# Tuning an antibody against the NotE carrier domain

The antibody covers a patch of short helices and loops on the carrier domain of NotE, a nonribosomal peptide synthetase from Aspergillus sp. The patch runs from the domain's N-terminal end across a hydrophobic stretch flanked by charged residues.

Target sequence: PPTTATEHALQQLYADVLELPIMRISMEDSFVRLGGDSIMAVRLVGAARQAGLVLDIRDVLGTARLEEQARKATPVS

Starting antibody Fv: VH: EVQLVQSGAEVKKPGESLKISCKGSGYRLYRRYMGWVRQMPGKGLEWMGDIIVRGSRIYYSEKFKVQVTISADKSISTAYLQWSSLKASDTAMYYCARFGTRNQQPKDYWGQGTLVTVSS VL: DIVMTQTPLSLSVTPGQPASISCRSSQSLVYYFNHSNLHWYLQKPGQSPQLLIYEASNRAEGVPDRFSGSGSGTDFTLKISRVEAEDVGVYYCMQLSPSTVTFGQGTKVEIK

Numbering is sequential along each chain. Antibody residues are labelled heavy or light, and all others belong to the target. At the start, the light chain lies against Pro2, Thr4, His8, Ile22 and Met23, while the heavy chain covers Asp16, Leu20, Pro21, Arg24 and their surroundings.

Every structure and effect on binding described here comes from computation rather than experiment. Each mutant is compared with the reference, the best design so far.

## 1. Heavy R98G and light V101I

After heavy R98G and light V101I, the antibody is predicted to hold the target more loosely than the reference does. Heavy Arg98 grazes Glu19, a contact glycine cannot keep, while light position 101 trades a faint touch on Met23 for one on Arg24. Hydrogen bonds to the backbones of Gly35 and Ala5 also disappear, so the cost may be indirect. Neither mutation is kept.

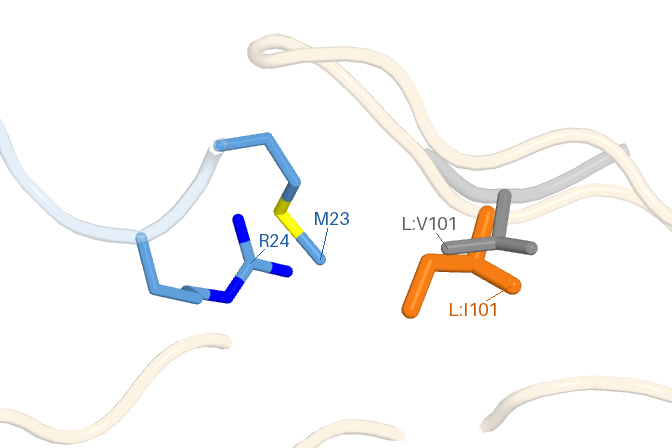
Light V101I beside Met23 and Arg24, with the old side chain gray, the new one orange and target residues blue. These views use one predicted model apiece and draw its polar contacts as dashes; a bond that most other predictions lack is treated as absent in the text.

## 2. Heavy F99D and light L96R

The modelled interaction between the target and the heavy F99D, light L96R mutant suffers badly. In the reference, heavy Phe99 brushes Pro21 and light Leu96 rests on Met23. The mutant cannot be placed reliably, so its contacts are unknown. Charges plausibly suit this nonpolar stretch poorly, though either mutation could be responsible. Both are dropped.

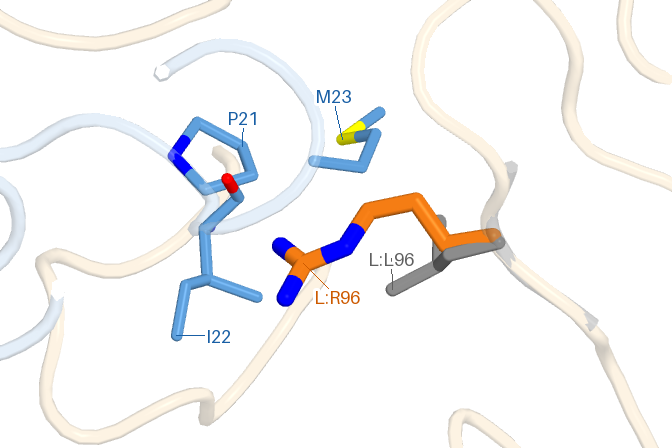
Light L96R, laid onto the reference's pose, near Pro21, Ile22 and Met23.

## 3. Heavy G55A and light L96T

With heavy G55A and light L96T, predicted binding improves over the reference. Heavy Gly55 only skims Arg33 and Gly35, whereas alanine adds a methyl group and settles against Leu34. Light Thr96 keeps leucine's contact with Met23. Elsewhere, heavy Arg102 forms a salt bridge with Asp16 as heavy Asn103 loses contacts there. The new packing may explain the gain, but neither mutation is tested alone. This mutant becomes the reference.

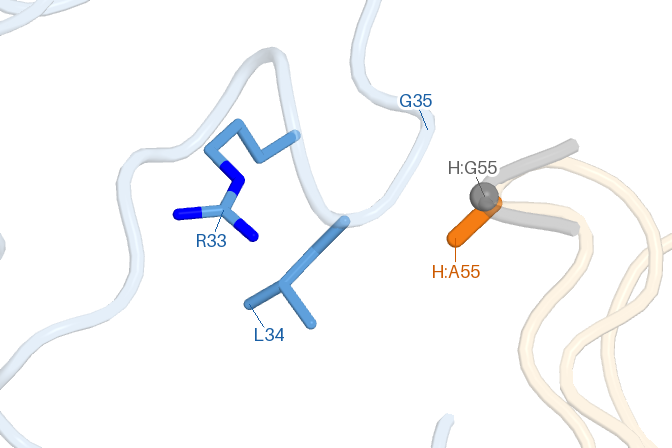
Heavy G55A beside Arg33, Leu34 and Gly35.

## 4. Heavy Y33E

Swapping in heavy Y33E is expected to leave the antibody a much weaker binder. Heavy Tyr33 lies against Pro21, and with glutamate no dependable bound structure emerges. Aromatic rings pair well with proline, so the likely problem is replacing that flat surface with a charge that prefers water. Tyrosine stays.

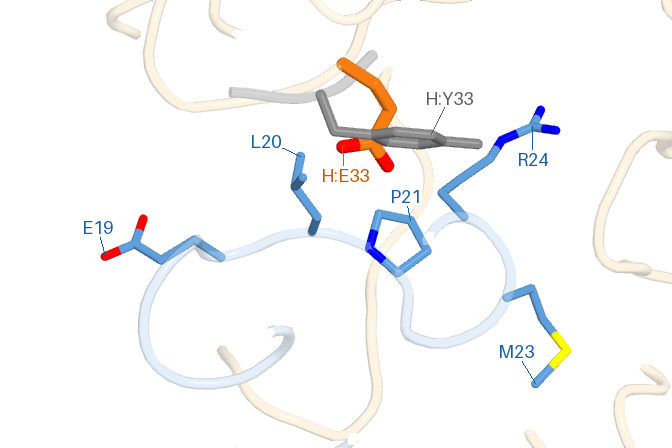
Heavy Y33E near Glu19, Pro21 and Arg24.

## 5. Heavy Y33E and heavy R57I

After heavy Y33E and R57I, the antibody's computed hold is far looser than the reference's. Besides the ring on Pro21, this removes the charge of heavy Arg57, which pairs with Asp29 but sits near the positive Arg33. The mutant's placement is again uncertain. Heavy Y33E is very damaging alone, so we learn only that isoleucine does not rescue it. The reference stands.

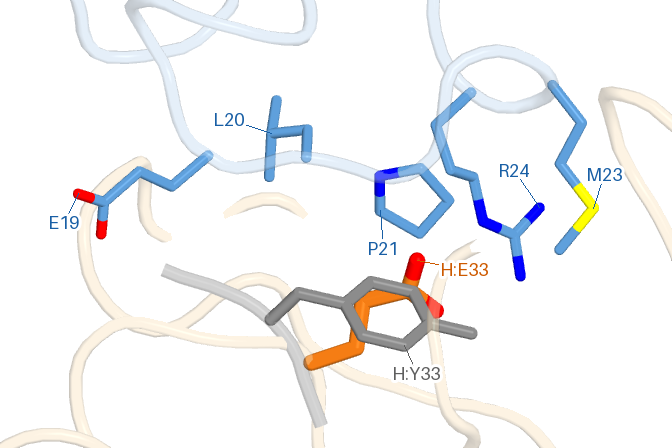
Heavy Y33E in the double mutant, near Leu20, Pro21 and Arg24.

## 6. Heavy I52Y and light P98I

The predicted interaction suffers with heavy I52Y and light P98I. Heavy Ile52 touches both Leu20 and Arg24. Tyrosine keeps Leu20 and hydrogen-bonds to the backbones of Leu18 and Leu34, but gives up Arg24. Light Ile98 merely grazes Met23, and the backbone hydrogen bond to Arg24 passes from light Pro98 to light Ser99. The new hydrogen bonds apparently do not repay the disturbance, and the pair is discarded.

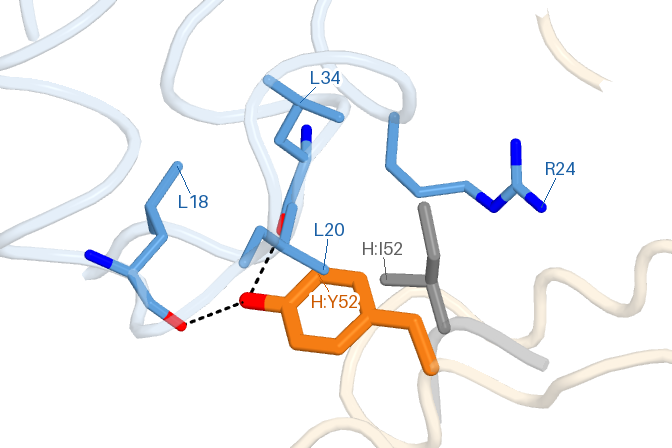
Heavy I52Y among Leu18, Leu20, Arg24 and Leu34.

## 7. Heavy D50Q and light Y32I

With heavy D50Q and light Y32I, computed binding deteriorates sharply versus the reference. Heavy Asp50 forms a salt bridge with Arg24, which neutral glutamine cannot reproduce. Light Tyr32 spans Pro2, Thr4 and His8 and hydrogen-bonds to the Ala5 backbone, while isoleucine has neither ring nor hydroxyl. No trustworthy complex results, and the two effects cannot be separated. Neither mutation is kept.

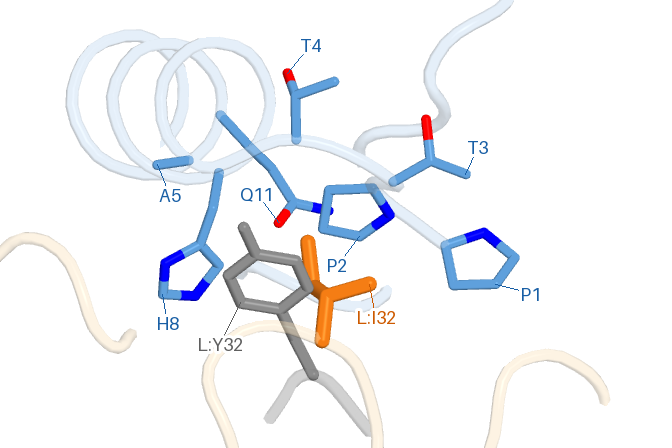
Light Y32I, laid onto the reference's pose, near Pro2, Thr4, Ala5 and His8.

## 8. Heavy Y59A and heavy R102V

Swapping in heavy Y59A and R102V is predicted to make a far weaker binder. Heavy Tyr59 leans on Arg24, which alanine hardly reaches. Heavy Val102 finds Ile22 but forfeits arginine's salt bridge with Asp16. Light Tyr32 also slips off Pro2 and His8. Any of these losses could contribute, and the reference is unchanged.

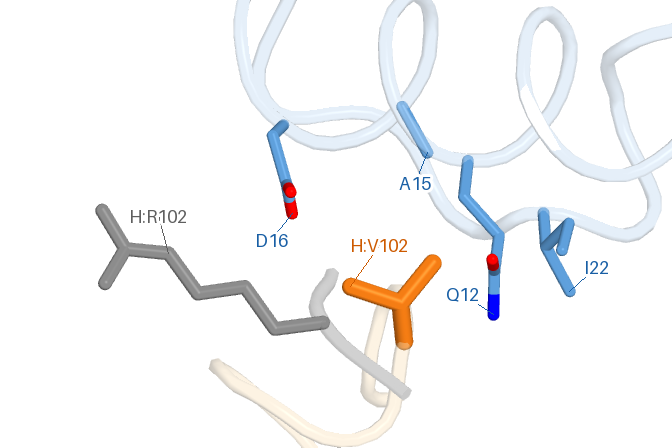
Heavy R102V near Gln12, Ala15, Asp16 and Ile22.

## 9. Heavy Y59D

After heavy Y59D, the antibody is expected to grip much more loosely than the reference. Aspartate makes a salt bridge with Arg24 in place of tyrosine's packing, but heavy Arg102 loses Asp16, and light Tyr32 picks up Ser26, Met27 and Glu28, hinting at a shifted fit. Together with the alanine mutant, this suggests that the ring gives support that a complementary charge cannot replace. Tyrosine is retained.

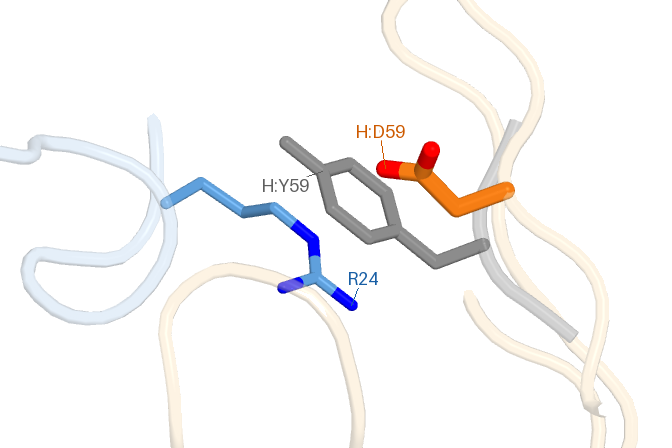
Heavy Y59D beside Arg24.

## 10. Heavy D50F

The computed interaction between the target and the heavy D50F mutant suffers severely. Phenylalanine removes the charge that pairs with Arg24 and adds bulk, and no convincing binding geometry is found. Both replacements of heavy Asp50 are consistent with a need for the salt bridge, although crowding may also matter here. Aspartate stays.

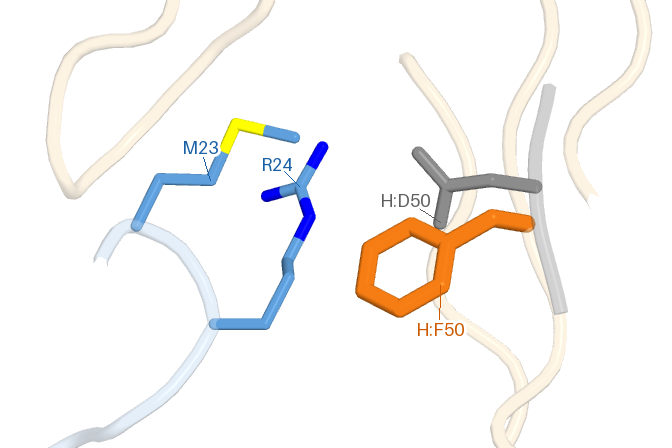
Heavy D50F near Met23 and Arg24.

## 11. Light Y32W and light S99D

With light Y32W and S99D, modelled binding improves over the reference. Tryptophan covers Pro2, Thr4 and His8 as tyrosine does, and extends the packing to Thr3 and Ala5. A hydrogen bond to His8 replaces the one to the Ala5 backbone. Light position 99 makes no lasting contact before or after, so the larger ring is the likelier cause, though it is not tested alone. Both mutations enter the reference.

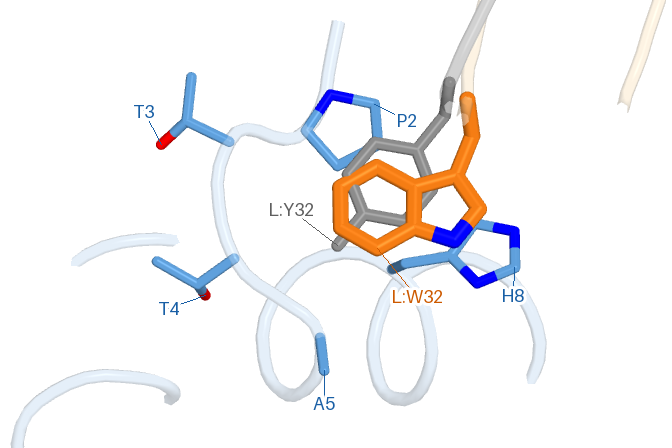
Light Y32W against Pro2, Thr3, Thr4, Ala5 and His8.

## 12. Heavy G100A

Swapping in heavy G100A is predicted to leave an about equally good binder. Glycine and alanine both make only glancing contact with Pro21, so the added methyl group seems to find nothing useful. The reference keeps glycine.

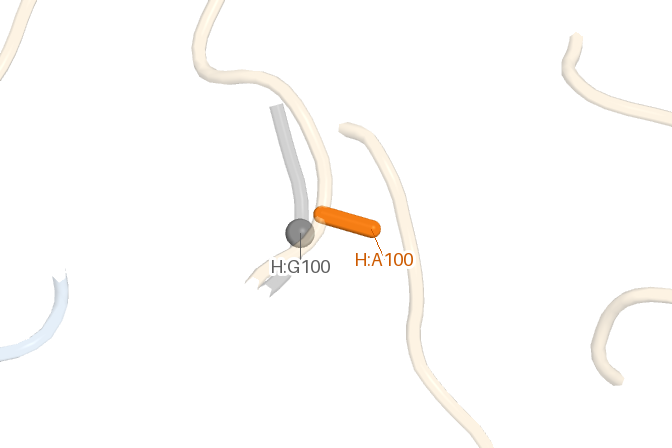
Heavy G100A, with no target residue close enough to be drawn.

## 13. Heavy R54K and light W32L

After heavy R54K and light W32L, the modelled hold is looser than the reference's. Lysine preserves heavy Arg54's contacts with Gly35 and its salt bridge with Asp37, but loses Met40. Light Leu32 touches only Thr4, and light Tyr31 leaves Ile22. The shrunken cover over the target's N-terminal end probably matters most, though lysine may share the cost. Both mutations are dropped.

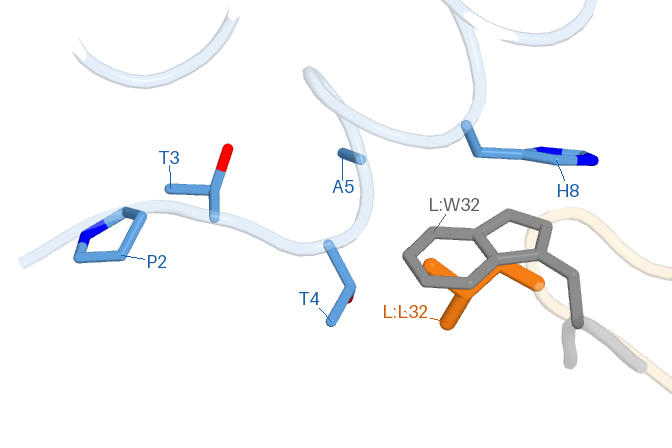
Light W32L near Pro2, Thr4 and His8.

## 14. Light Y31H and light W32Y

The interaction between the target and the light Y31H, W32Y mutant is predicted to suffer. Histidine loses light Tyr31's contact with Ile22. Light Tyr32 lies on Pro1, Pro2 and His8, without tryptophan's hydrogen bond. Light Phe33 moves onto Thr4, Ala5 and His8, but this apparently does not compensate. The reference stands.

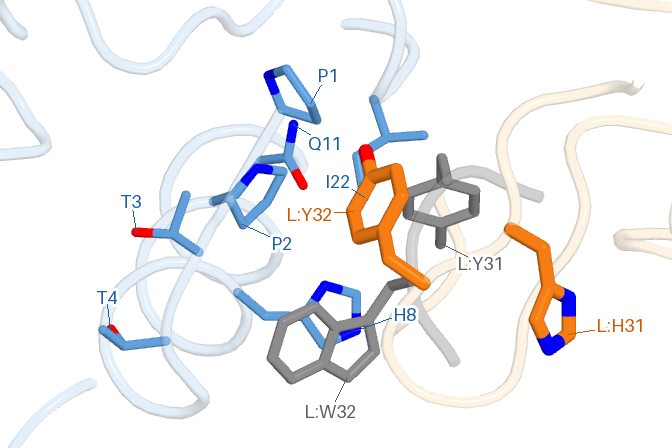
Light W32Y and Y31H near Pro2, Thr4, His8 and Ile22.

## 15. Light V101L

With light V101L, predicted binding improves over the reference. Valine scarcely reaches Met23, while the longer leucine sits against it. Heavy Asn103 also gains contact with Gln12, and heavy Gln104 and heavy Gln105 hydrogen-bond to Asp16. Isoleucine does not achieve this packing in mutant 1, suggesting that the branch point matters, although heavy R98G clouds that comparison. Leucine is kept.

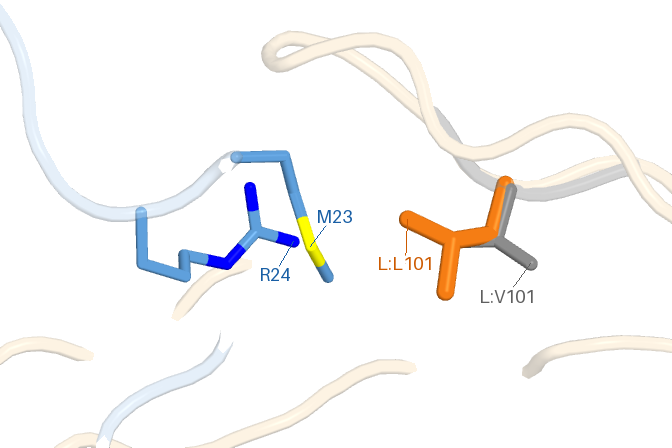
Light V101L beside Met23 and Arg24.

## The resulting design

Mutant 15 is the best design overall and is predicted to bind far better than the starting antibody. It carries heavy G55A and light Y32W, L96T, S99D and V101L.

Final sequence: VH: EVQLVQSGAEVKKPGESLKISCKGSGYRLYRRYMGWVRQMPGKGLEWMGDIIVRASRIYYSEKFKVQVTISADKSISTAYLQWSSLKASDTAMYYCARFGTRNQQPKDYWGQGTLVTVSS VL: DIVMTQTPLSLSVTPGQPASISCRSSQSLVYWFNHSNLHWYLQKPGQSPQLLIYEASNRAEGVPDRFSGSGSGTDFTLKISRVEAEDVGVYYCMQTSPDTLTFGQGTKVEIK

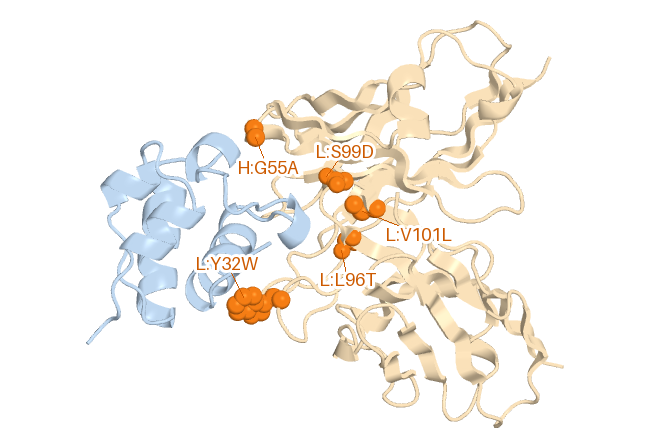
The final complex, with the target pale blue, the antibody pale orange and side chains that differ from the start as orange spheres.

## What this target wants from a binder

Around Arg24, the predictions favor both charge and packing: aspartate at heavy 50, tyrosine at heavy 59 and, less certainly, isoleucine at heavy 52. Along the hydrophobic stretch, they favor an aromatic ring at heavy 33 for Pro21 and leucine at light 101 for Met23.

Paired mutations give more tentative support to tryptophan at light 32 across the target's N-terminal end, tyrosine at light 31 for Ile22, alanine at heavy 55 for Leu34 and an uncharged residue at light 96. The final model also meets Asp37 and Asp29 with arginines at heavy 54 and 57, and Asp16 with hydrogen bonds from the third heavy-chain binding loop.

The predictions argue against placing new charges on Pro21 or Met23, removing the acid at heavy 50, or trading the contacting aromatic rings for smaller side chains, even when the trade creates a salt bridge.